Designing a nanobody against Modifier of suppressor tRNAs

The target, Modifier of suppressor tRNAs (possibly one domain of it): MKNDQVYIVNGRKAVFRAKTERGIISTYPIAEFTFEDGEQIKIKYVPLSQTYRFIGGEIDLDIYYEGGVWKLKS

The starting nanobody: QVQLQESGGGLVQPGGSLRLSCAASGDISGIDSVGWYRQAPGHQRELVAVKQSSGGTDYTESVKGRFTISRDNARKMVYLQMNSLKPEDTAVYYCNAKRIIRGYNYTITKVYWGQGTQVTVSS

The predicted pose of the binder on its target:
Amino acid sequence: MKNDQVYIVNGRKAVFRAKTERGIISTYPIAEFTFEDGEQIKIKYVPLSQTYRFIGGEIDLDIYYEGGVWKLKS
Amino acid sequence: QVQLQESGGGLVQPGGSLRLSCAASGDISGIDSVGWYRQAPGHQRELVAVKQSSGGTDYTESVKGRFTISRDNARKMVYLQMNSLKPEDTAVYYCNAKRIIRGYNYTITKVYWGQGTQVTVSS
Repeated sequence: MKNDQVYIVNGRKAVFRAKTERGIISTYPIAEFTFEDGEQIKIKYVPLSQTYRFIGGEIDLDIYYEGGVWKLKS
Repeated sequence: QVQLQESGGGLVQPGGSLRLSCAASGDISGIDSVGWYRQAPGHQRELVAVKQSSGGTDYTESVKGRFTISRDNARKMVYLQMNSLKPEDTAVYYCNAKRIIRGYNYTITKVYWGQGTQVTVSS
């Protein structure tokens, strides 16, 4: 996924940007989607185990974090 | 979908007070935090105050002791009481709400903004 590109998220156009968030123990990767009305969806990767995909139902993209980047599963 | 609408902005003299209100509508179940941000011309939007549903409250240093955030869950309202106003407080003030959904290995934060209300502090 590329910064400043438009994706369709839950049927609406949103601009993607990869960010990071500083936590107490480590830094967390963030996928940020900003919609035209300013609403945002932020997805933080917080590994609790080795290999789970992002949970569906809240976002209709099959998005995941691997190898230091955010990816879409085709 | 959550919709936020601010009110209560205006022109006030230094040392004066204003109370900002934010009305929330739509599906507000599961809102985890509410807050106020502000943006002055030529500046980035900055956090002013945040209130967690768990009870935690925090303020940016320049407003501590002068501003108070509160929430009325029954009326779906968020307030910002602003006392001892200074010209430096002049900005557009934005209501903010966040919903946090925790999944396995991922946390989703949905962020909602109001349209803003102007506060001007001038003689």

The nanobody meets the site with its third binding loop, CDR3, which runs alongside a target strand. Its Asn105, Thr107, Thr109 and Val111 form backbone hydrogen bonds with target Val46, Lys44, Lys42 and Gln40, respectively. Between them, binder Tyr106 and Ile108 rest on a largely hydrophobic surface, and Lys110 forms a salt bridge with target Glu58.

Numbering is sequential along each chain, rather than by an antibody scheme, and every swap is in the nanobody. All structures and binding effects here are computed, not measured, and may be mistaken.

1. Swapping asparagine 105 to valine in CDR3 is predicted to improve binding. Asparagine lies against target Tyr45 and Pro47 and hydrogen-bonds to the Leu48 backbone. Valine keeps Tyr45 and the backbone bond to Val46, trading the rest for Tyr52. A nonpolar, strand-favoring residue may suit these aromatic neighbors. This candidate becomes the current lead.

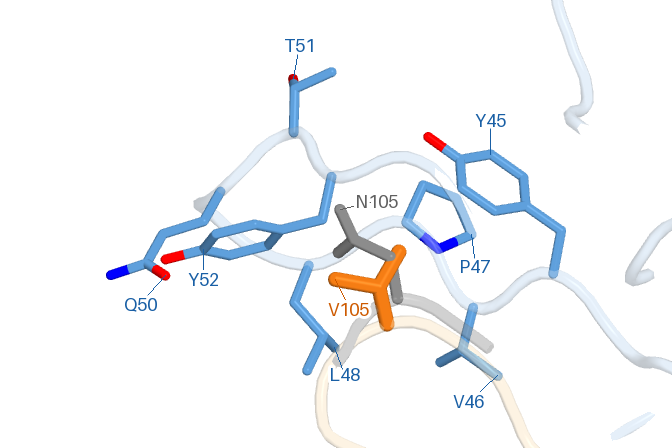
Asparagine 105 to valine near target Tyr45, Val46 and Tyr52, with the old side chain gray, the new one orange and target residues blue. Here and below, any dashes link polar atoms that lie close in one sampled model; a bond that most other predictions lack is treated as absent in the text.

2. With tyrosine 104 changed to asparagine, computed binding goes down. The tyrosine rests against target Tyr52, whereas the smaller amide only grazes Val46, Leu48 and Tyr52. Binder Ile108 also loses target Glu58. Reduced aromatic packing is a plausible cause, and the swap is dropped.

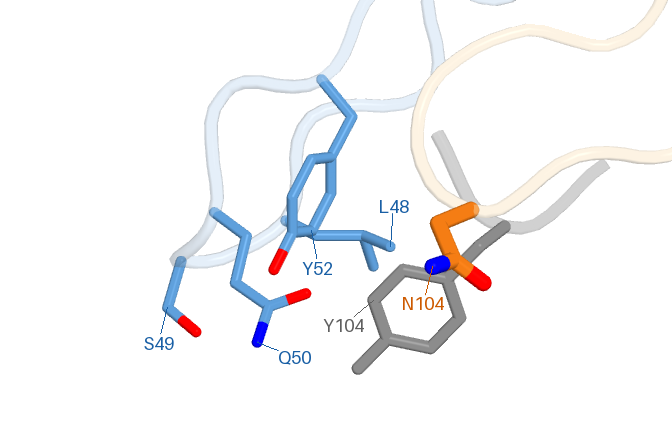
Tyrosine 104 to asparagine, beside target Leu48 and Tyr52.

3. Valine 105 to threonine, with tyrosine 106 to arginine, makes a candidate far less likely to bind, by the model. In the current lead, Val105 touches target Tyr45 and Tyr52, and Tyr106 nestles among Ile43, Tyr45, Arg53, Phe54 and Trp70. The candidate cannot be placed reliably. A charge in that mostly hydrophobic pocket may be costly, but the swaps are not separated.

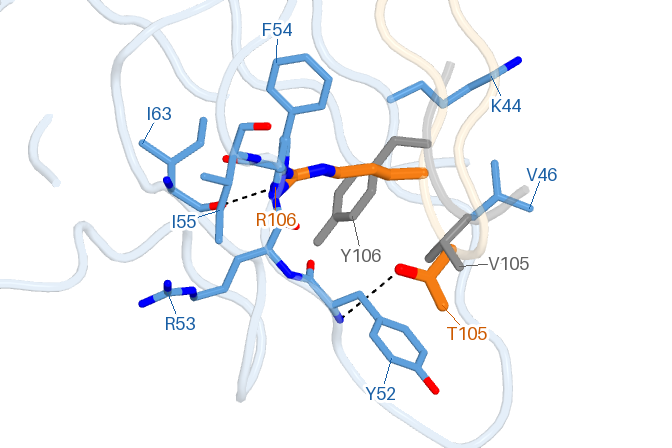
Valine 105 to threonine and tyrosine 106 to arginine, with target Tyr52, Arg53 and Phe54.

4. Changing threonine 107 to isoleucine and lysine 110 to leucine is predicted to weaken binding greatly. Thr107 pairs with and lies against target Lys44, while Lys110 touches Ile41 and forms the salt bridge to Glu58. Leucine cannot supply that charge, which may contribute, though no dependable structure emerges to apportion the loss.

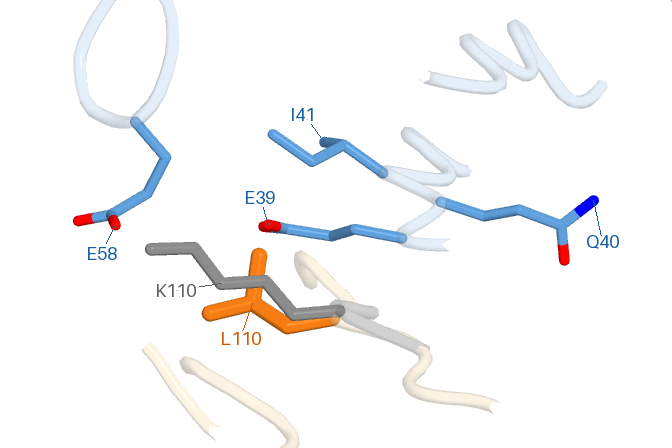
Lysine 110 to leucine, overlaid on the earlier design's pose near target Ile41 and Glu58.

5. Aspartate 58 to asparagine in the nanobody's CDR2, plus valine 111 to alanine in CDR3, sends computed binding sharply down. Binder Asp58 has no stable contact, while Val111 lies against target Gln40 and Lys42. The new arrangement is uncertain. Alanine may support the strand pairing less well, although an indirect effect from CDR2 remains possible.

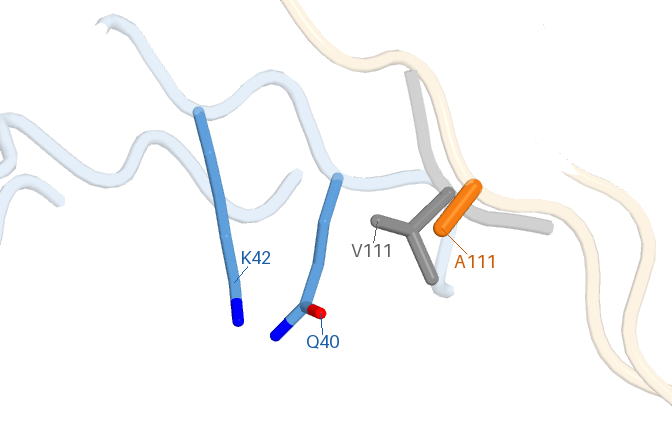
Valine 111 to alanine, beside target Gln40 and Lys42.

6. The modelled interface deteriorates when arginine 102 changes to tyrosine. Neither side chain at this CDR3 position holds a steady contact, so direct interactions do not explain the result. Elsewhere, binder Val105 loses target Tyr52, and Tyr106 and Ile108 lose target Phe54, suggesting a shift in the loops. The current lead stays.

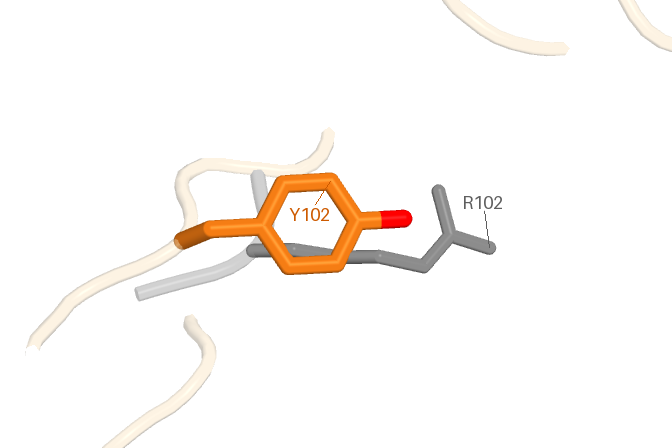
Arginine 102 to tyrosine, with no target residue near enough to draw.

7. Swapping tyrosine 106 to isoleucine is predicted to impair binding severely. The ring's contacts, including target Ile43, Tyr45 and Trp70, give way to an unsettled complex. Hydrophobic character alone seems insufficient: a short, branched side chain probably cannot fill the space of a flat ring.

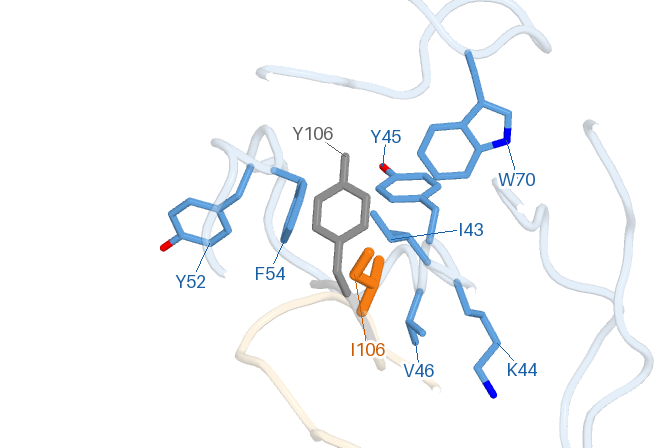
Tyrosine 106 to isoleucine, overlaid on the earlier design's pose among target Ile43, Tyr45 and Trp70.

8. With isoleucine 108 changed to tryptophan, the nanobody is less likely to bind, by the model. Isoleucine sits against target Ile43, Phe54 and Glu58. The candidate docks differently, its tryptophan touching Glu39 and Ile41 and hydrogen-bonding to Glu39. The indole may be too bulky for the original seat.

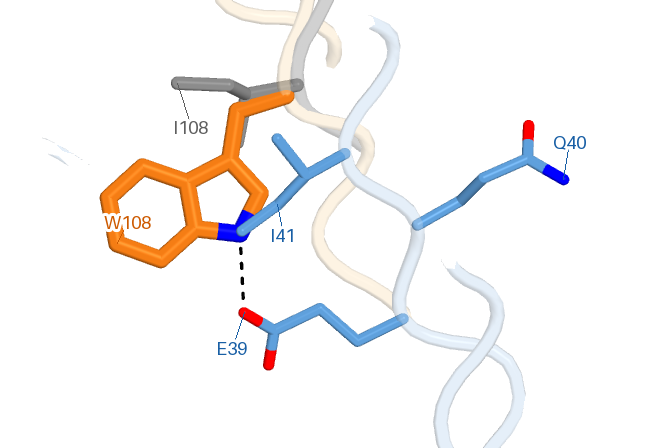
Isoleucine 108 to tryptophan near target Glu39 and Ile41, with the old binder overlaid on the new pose.

9. Tyrosine 106 to phenylalanine brings computed binding down steeply. The ring keeps target Ile43 and Phe54 but loses Tyr45, Arg53 and Trp70, and binder Val105 loses target Tyr52. Only a hydroxyl is removed, so it may help seat the ring. Tyr106 hydrogen-bonds to the target Tyr65 backbone in the starting design, but that bond is not evident in the current lead, leaving this explanation tentative.

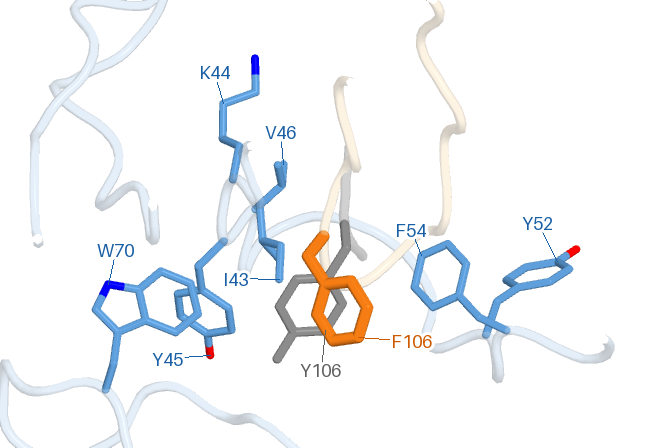
Tyrosine 106 to phenylalanine, among target Ile43, Tyr45, Phe54 and Trp70.

10. Together, tyrosine 104 to arginine and valine 111 to glycine are predicted to weaken binding. Position 104 trades packing with target Tyr52 for a backbone bond to Ser49. Gly111 keeps the backbone bond to target Gln40 but has no side chain to lay against Gln40 and Lys42. Elsewhere the loop gains target Ile55 and Ile59 and loses contacts with Tyr52 and Phe54. Lost packing and glycine's flexibility may outweigh the gains.

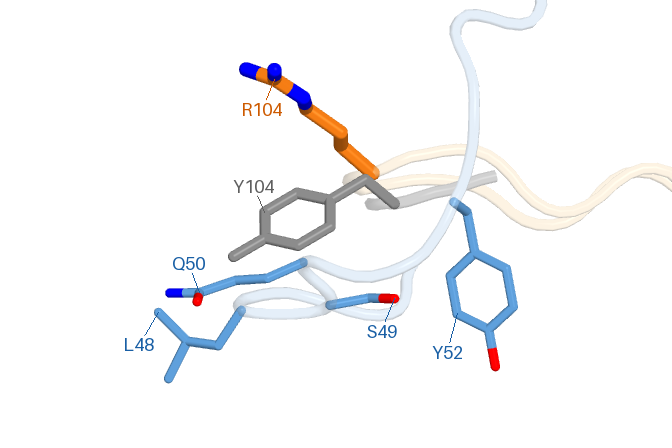
Tyrosine 104 to arginine, near target Ser49 and Tyr52.

11. The modelled interface improves with arginine 102 to tyrosine and valine 105 to arginine. Tyr102, replacing a residue without stable contacts, only brushes target Arg53. Arg105 keeps the backbone bond to target Val46 but gives up Tyr45 and Tyr52. The backbones of binder Gly103 and Tyr104 now bond to target Ser49 and Thr51, while Tyr106 and Ile108 exchange target Phe54 for Ile55. Since Tyr102 alone is unfavorable in candidate 6, the gain probably needs Arg105, perhaps acting with it to reshape the loop. Both swaps enter the current lead.

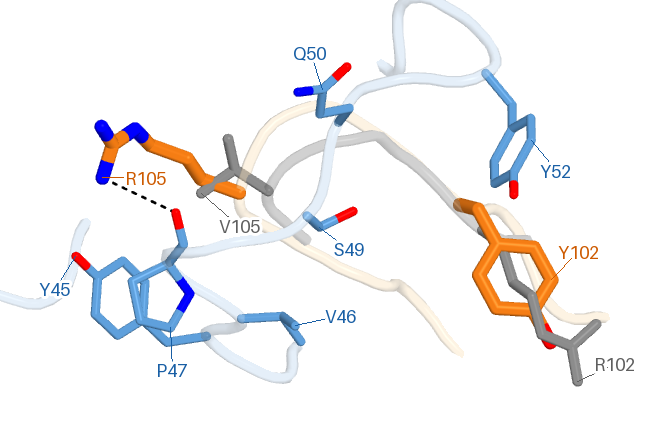
Arginine 102 to tyrosine and valine 105 to arginine, with target Tyr45, Val46, Ser49 and Tyr52.

12. Tyrosine 106 to aspartate leaves the nanobody much less likely to bind, by the model. In the current lead, tyrosine contacts target Ile43, Tyr45, Ile55 and Trp70 and hydrogen-bonds to the Tyr65 backbone. Aspartate yields no trustworthy placement, plausibly because it is too short to reach and its charge is costly to bury.

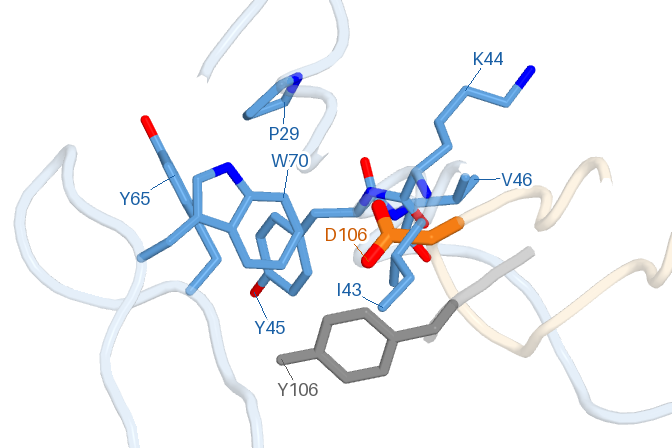
Tyrosine 106 to aspartate, overlaid on the earlier design's pose near target Tyr45, Tyr65 and Trp70.

13. Computed binding falls a long way with glycine 103 to alanine and tyrosine 106 to serine. Gly103 bonds through its backbone to target Ser49, and Tyr106 fills the pocket by target Trp70, but their replacements cannot be located with confidence. Losing the ring could suffice, given the other swaps at 106, so alanine's effect is unknown.

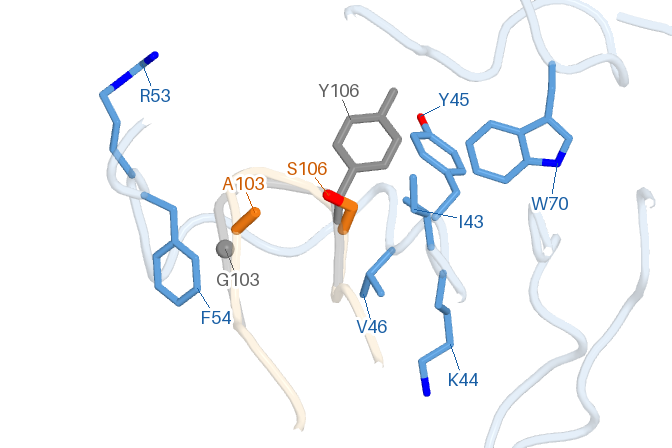
Glycine 103 to alanine and tyrosine 106 to serine, with target Ile43, Tyr45 and Trp70.

14. Returning arginine 105 to valine while changing valine 111 to methionine is predicted to impair binding greatly. Both positions keep their backbone bonds. Val105 regains target Tyr45, Met111 adds target Lys42, and binder Trp113 gains a hydrogen bond to target Gln40. However, binder Tyr104 loses its bond to target Thr51. The fit between the loops may matter more than the added contacts, though these changes do not clearly explain so large a drop.

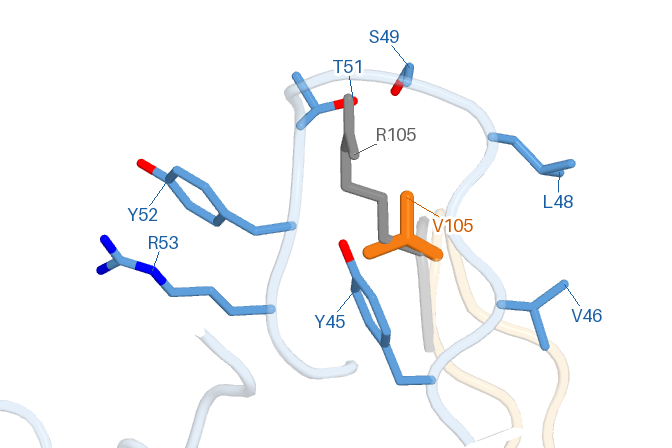
Arginine 105 to valine, near target Tyr45, Val46 and Thr51.

15. With isoleucine 108 to asparagine and lysine 110 to tryptophan, the modelled interface deteriorates badly. Ile108 lies against target Ile55 and Glu58, and Lys110 pairs with Glu58's charge. No convincing complex remains. Either a polar amide on a hydrophobic patch or the missing salt bridge could be responsible.

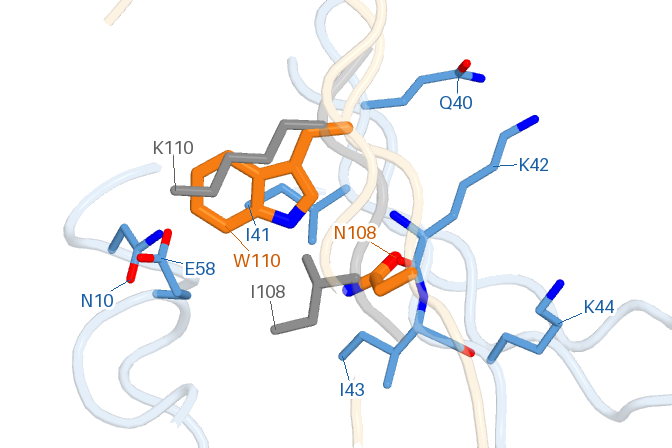
Isoleucine 108 to asparagine and lysine 110 to tryptophan, overlaid on the earlier design's pose near target Ile41, Ile43 and Glu58.

16. Computed binding goes up with isoleucine 108 to leucine and tyrosine 112 to tryptophan. Leucine keeps target Ile55 and Glu58 and adds Ile41, Ile43 and Ile59. Trp112, at the end of CDR3, lies against target Glu39 as tyrosine does. Leucine's different branching may fit this cluster of isoleucines better, but neither swap is tested alone. Both join the current lead.

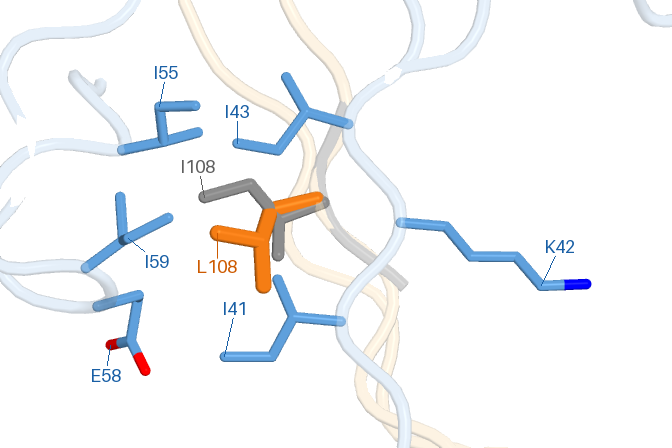
Isoleucine 108 to leucine, among target Ile41, Ile43, Ile55 and Ile59.

17. Swapping arginine 99 to lysine and leucine 108 to phenylalanine is predicted to weaken binding. Early in CDR3, Arg99 skims target Glu58, while lysine makes no lasting contact. Phe108 keeps target Ile41, Glu58 and Ile59 but loses Ile43 and Ile55. Binder Gly103 loses its bond to target Thr51, and the backbone pairing of Tyr104 moves from target Arg53 to Thr51. As with tryptophan, a ring at 108 may fit poorly.

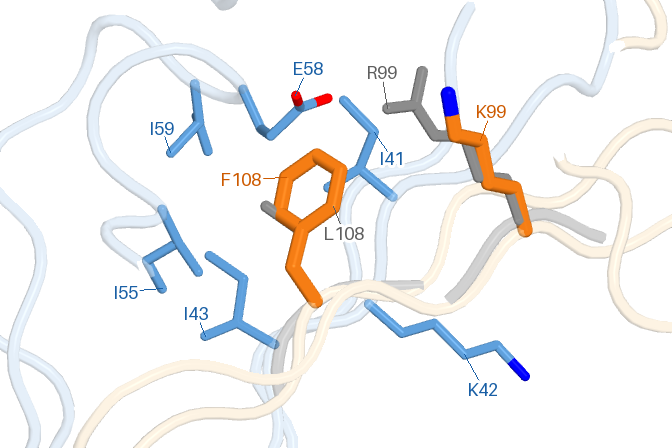
Arginine 99 to lysine and leucine 108 to phenylalanine, with target Ile43, Ile55 and Glu58.

18. Isoleucine 101 to alanine with tyrosine 104 to isoleucine makes binding less likely, by the model. Ala101 retains target Glu58 but loses Arg53. Tyr104 lies against target Gln50 and Phe54 and bonds through its backbone to Thr51 and Arg53, whereas isoleucine merely grazes Ser49 and Arg53. Binder Arg105 picks up target Tyr45, apparently too little to compensate for the smaller side chains.

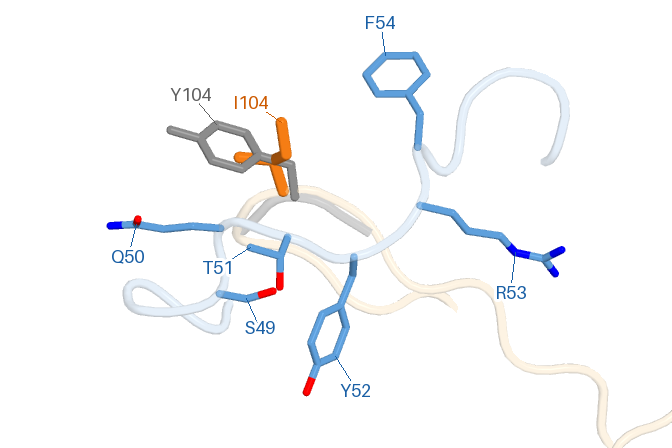
Tyrosine 104 to isoleucine, near target Gln50, Thr51, Arg53 and Phe54.

The best design overall is candidate 16. Relative to the start, it carries arginine 102 to tyrosine, asparagine 105 to arginine, isoleucine 108 to leucine and tyrosine 112 to tryptophan. Its predicted binding is far better, and its interface is modelled with moderate confidence.

Its sequence: QVQLQESGGGLVQPGGSLRLSCAASGDISGIDSVGWYRQAPGHQRELVAVKQSSGGTDYTESVKGRFTISRDNARKMVYLQMNSLKPEDTAVYYCNAKRIIYGYRYTLTKVWWGQGTQVTVSS

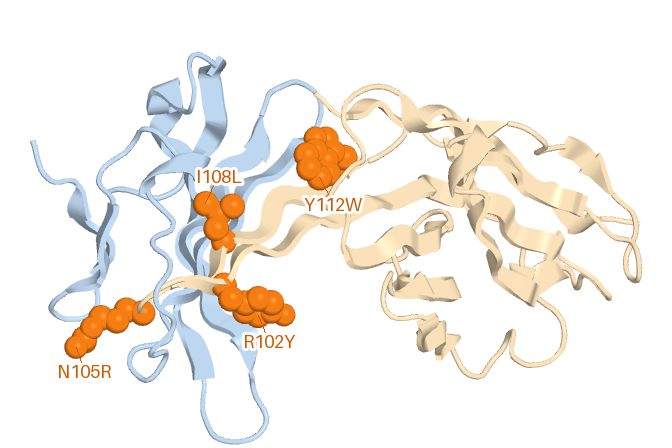
The final complex, with the target pale blue, the nanobody pale orange and side chains that differ from the start as orange spheres.

The predictions favor an extended CDR3 whose backbone at 105, 107, 109 and 111 pairs with the target from Gln40 to Val46. The clearest side-chain preference is tyrosine at binder position 106, with its ring against target Ile43, Tyr45 and Trp70 and its hydroxyl available to the Tyr65 backbone. Position 108 suits a medium aliphatic residue, with leucine reaching the target's isoleucine cluster. The favored design also keeps Lys110 opposite target Glu58, valine at 111 and an aromatic residue at 112 against target Glu39.

Toward the target loop spanning Ser49 to Phe54, the predictions favor keeping binder Ile101, Gly103 and Tyr104, with Tyr102 and Arg105 taken together. They argue against replacing Tyr106, even with phenylalanine, removing the ring at 104, or adding one at 108. Losing the charge at 110 or changing the size of Val111 also looks unfavorable, although that evidence comes only from paired swaps.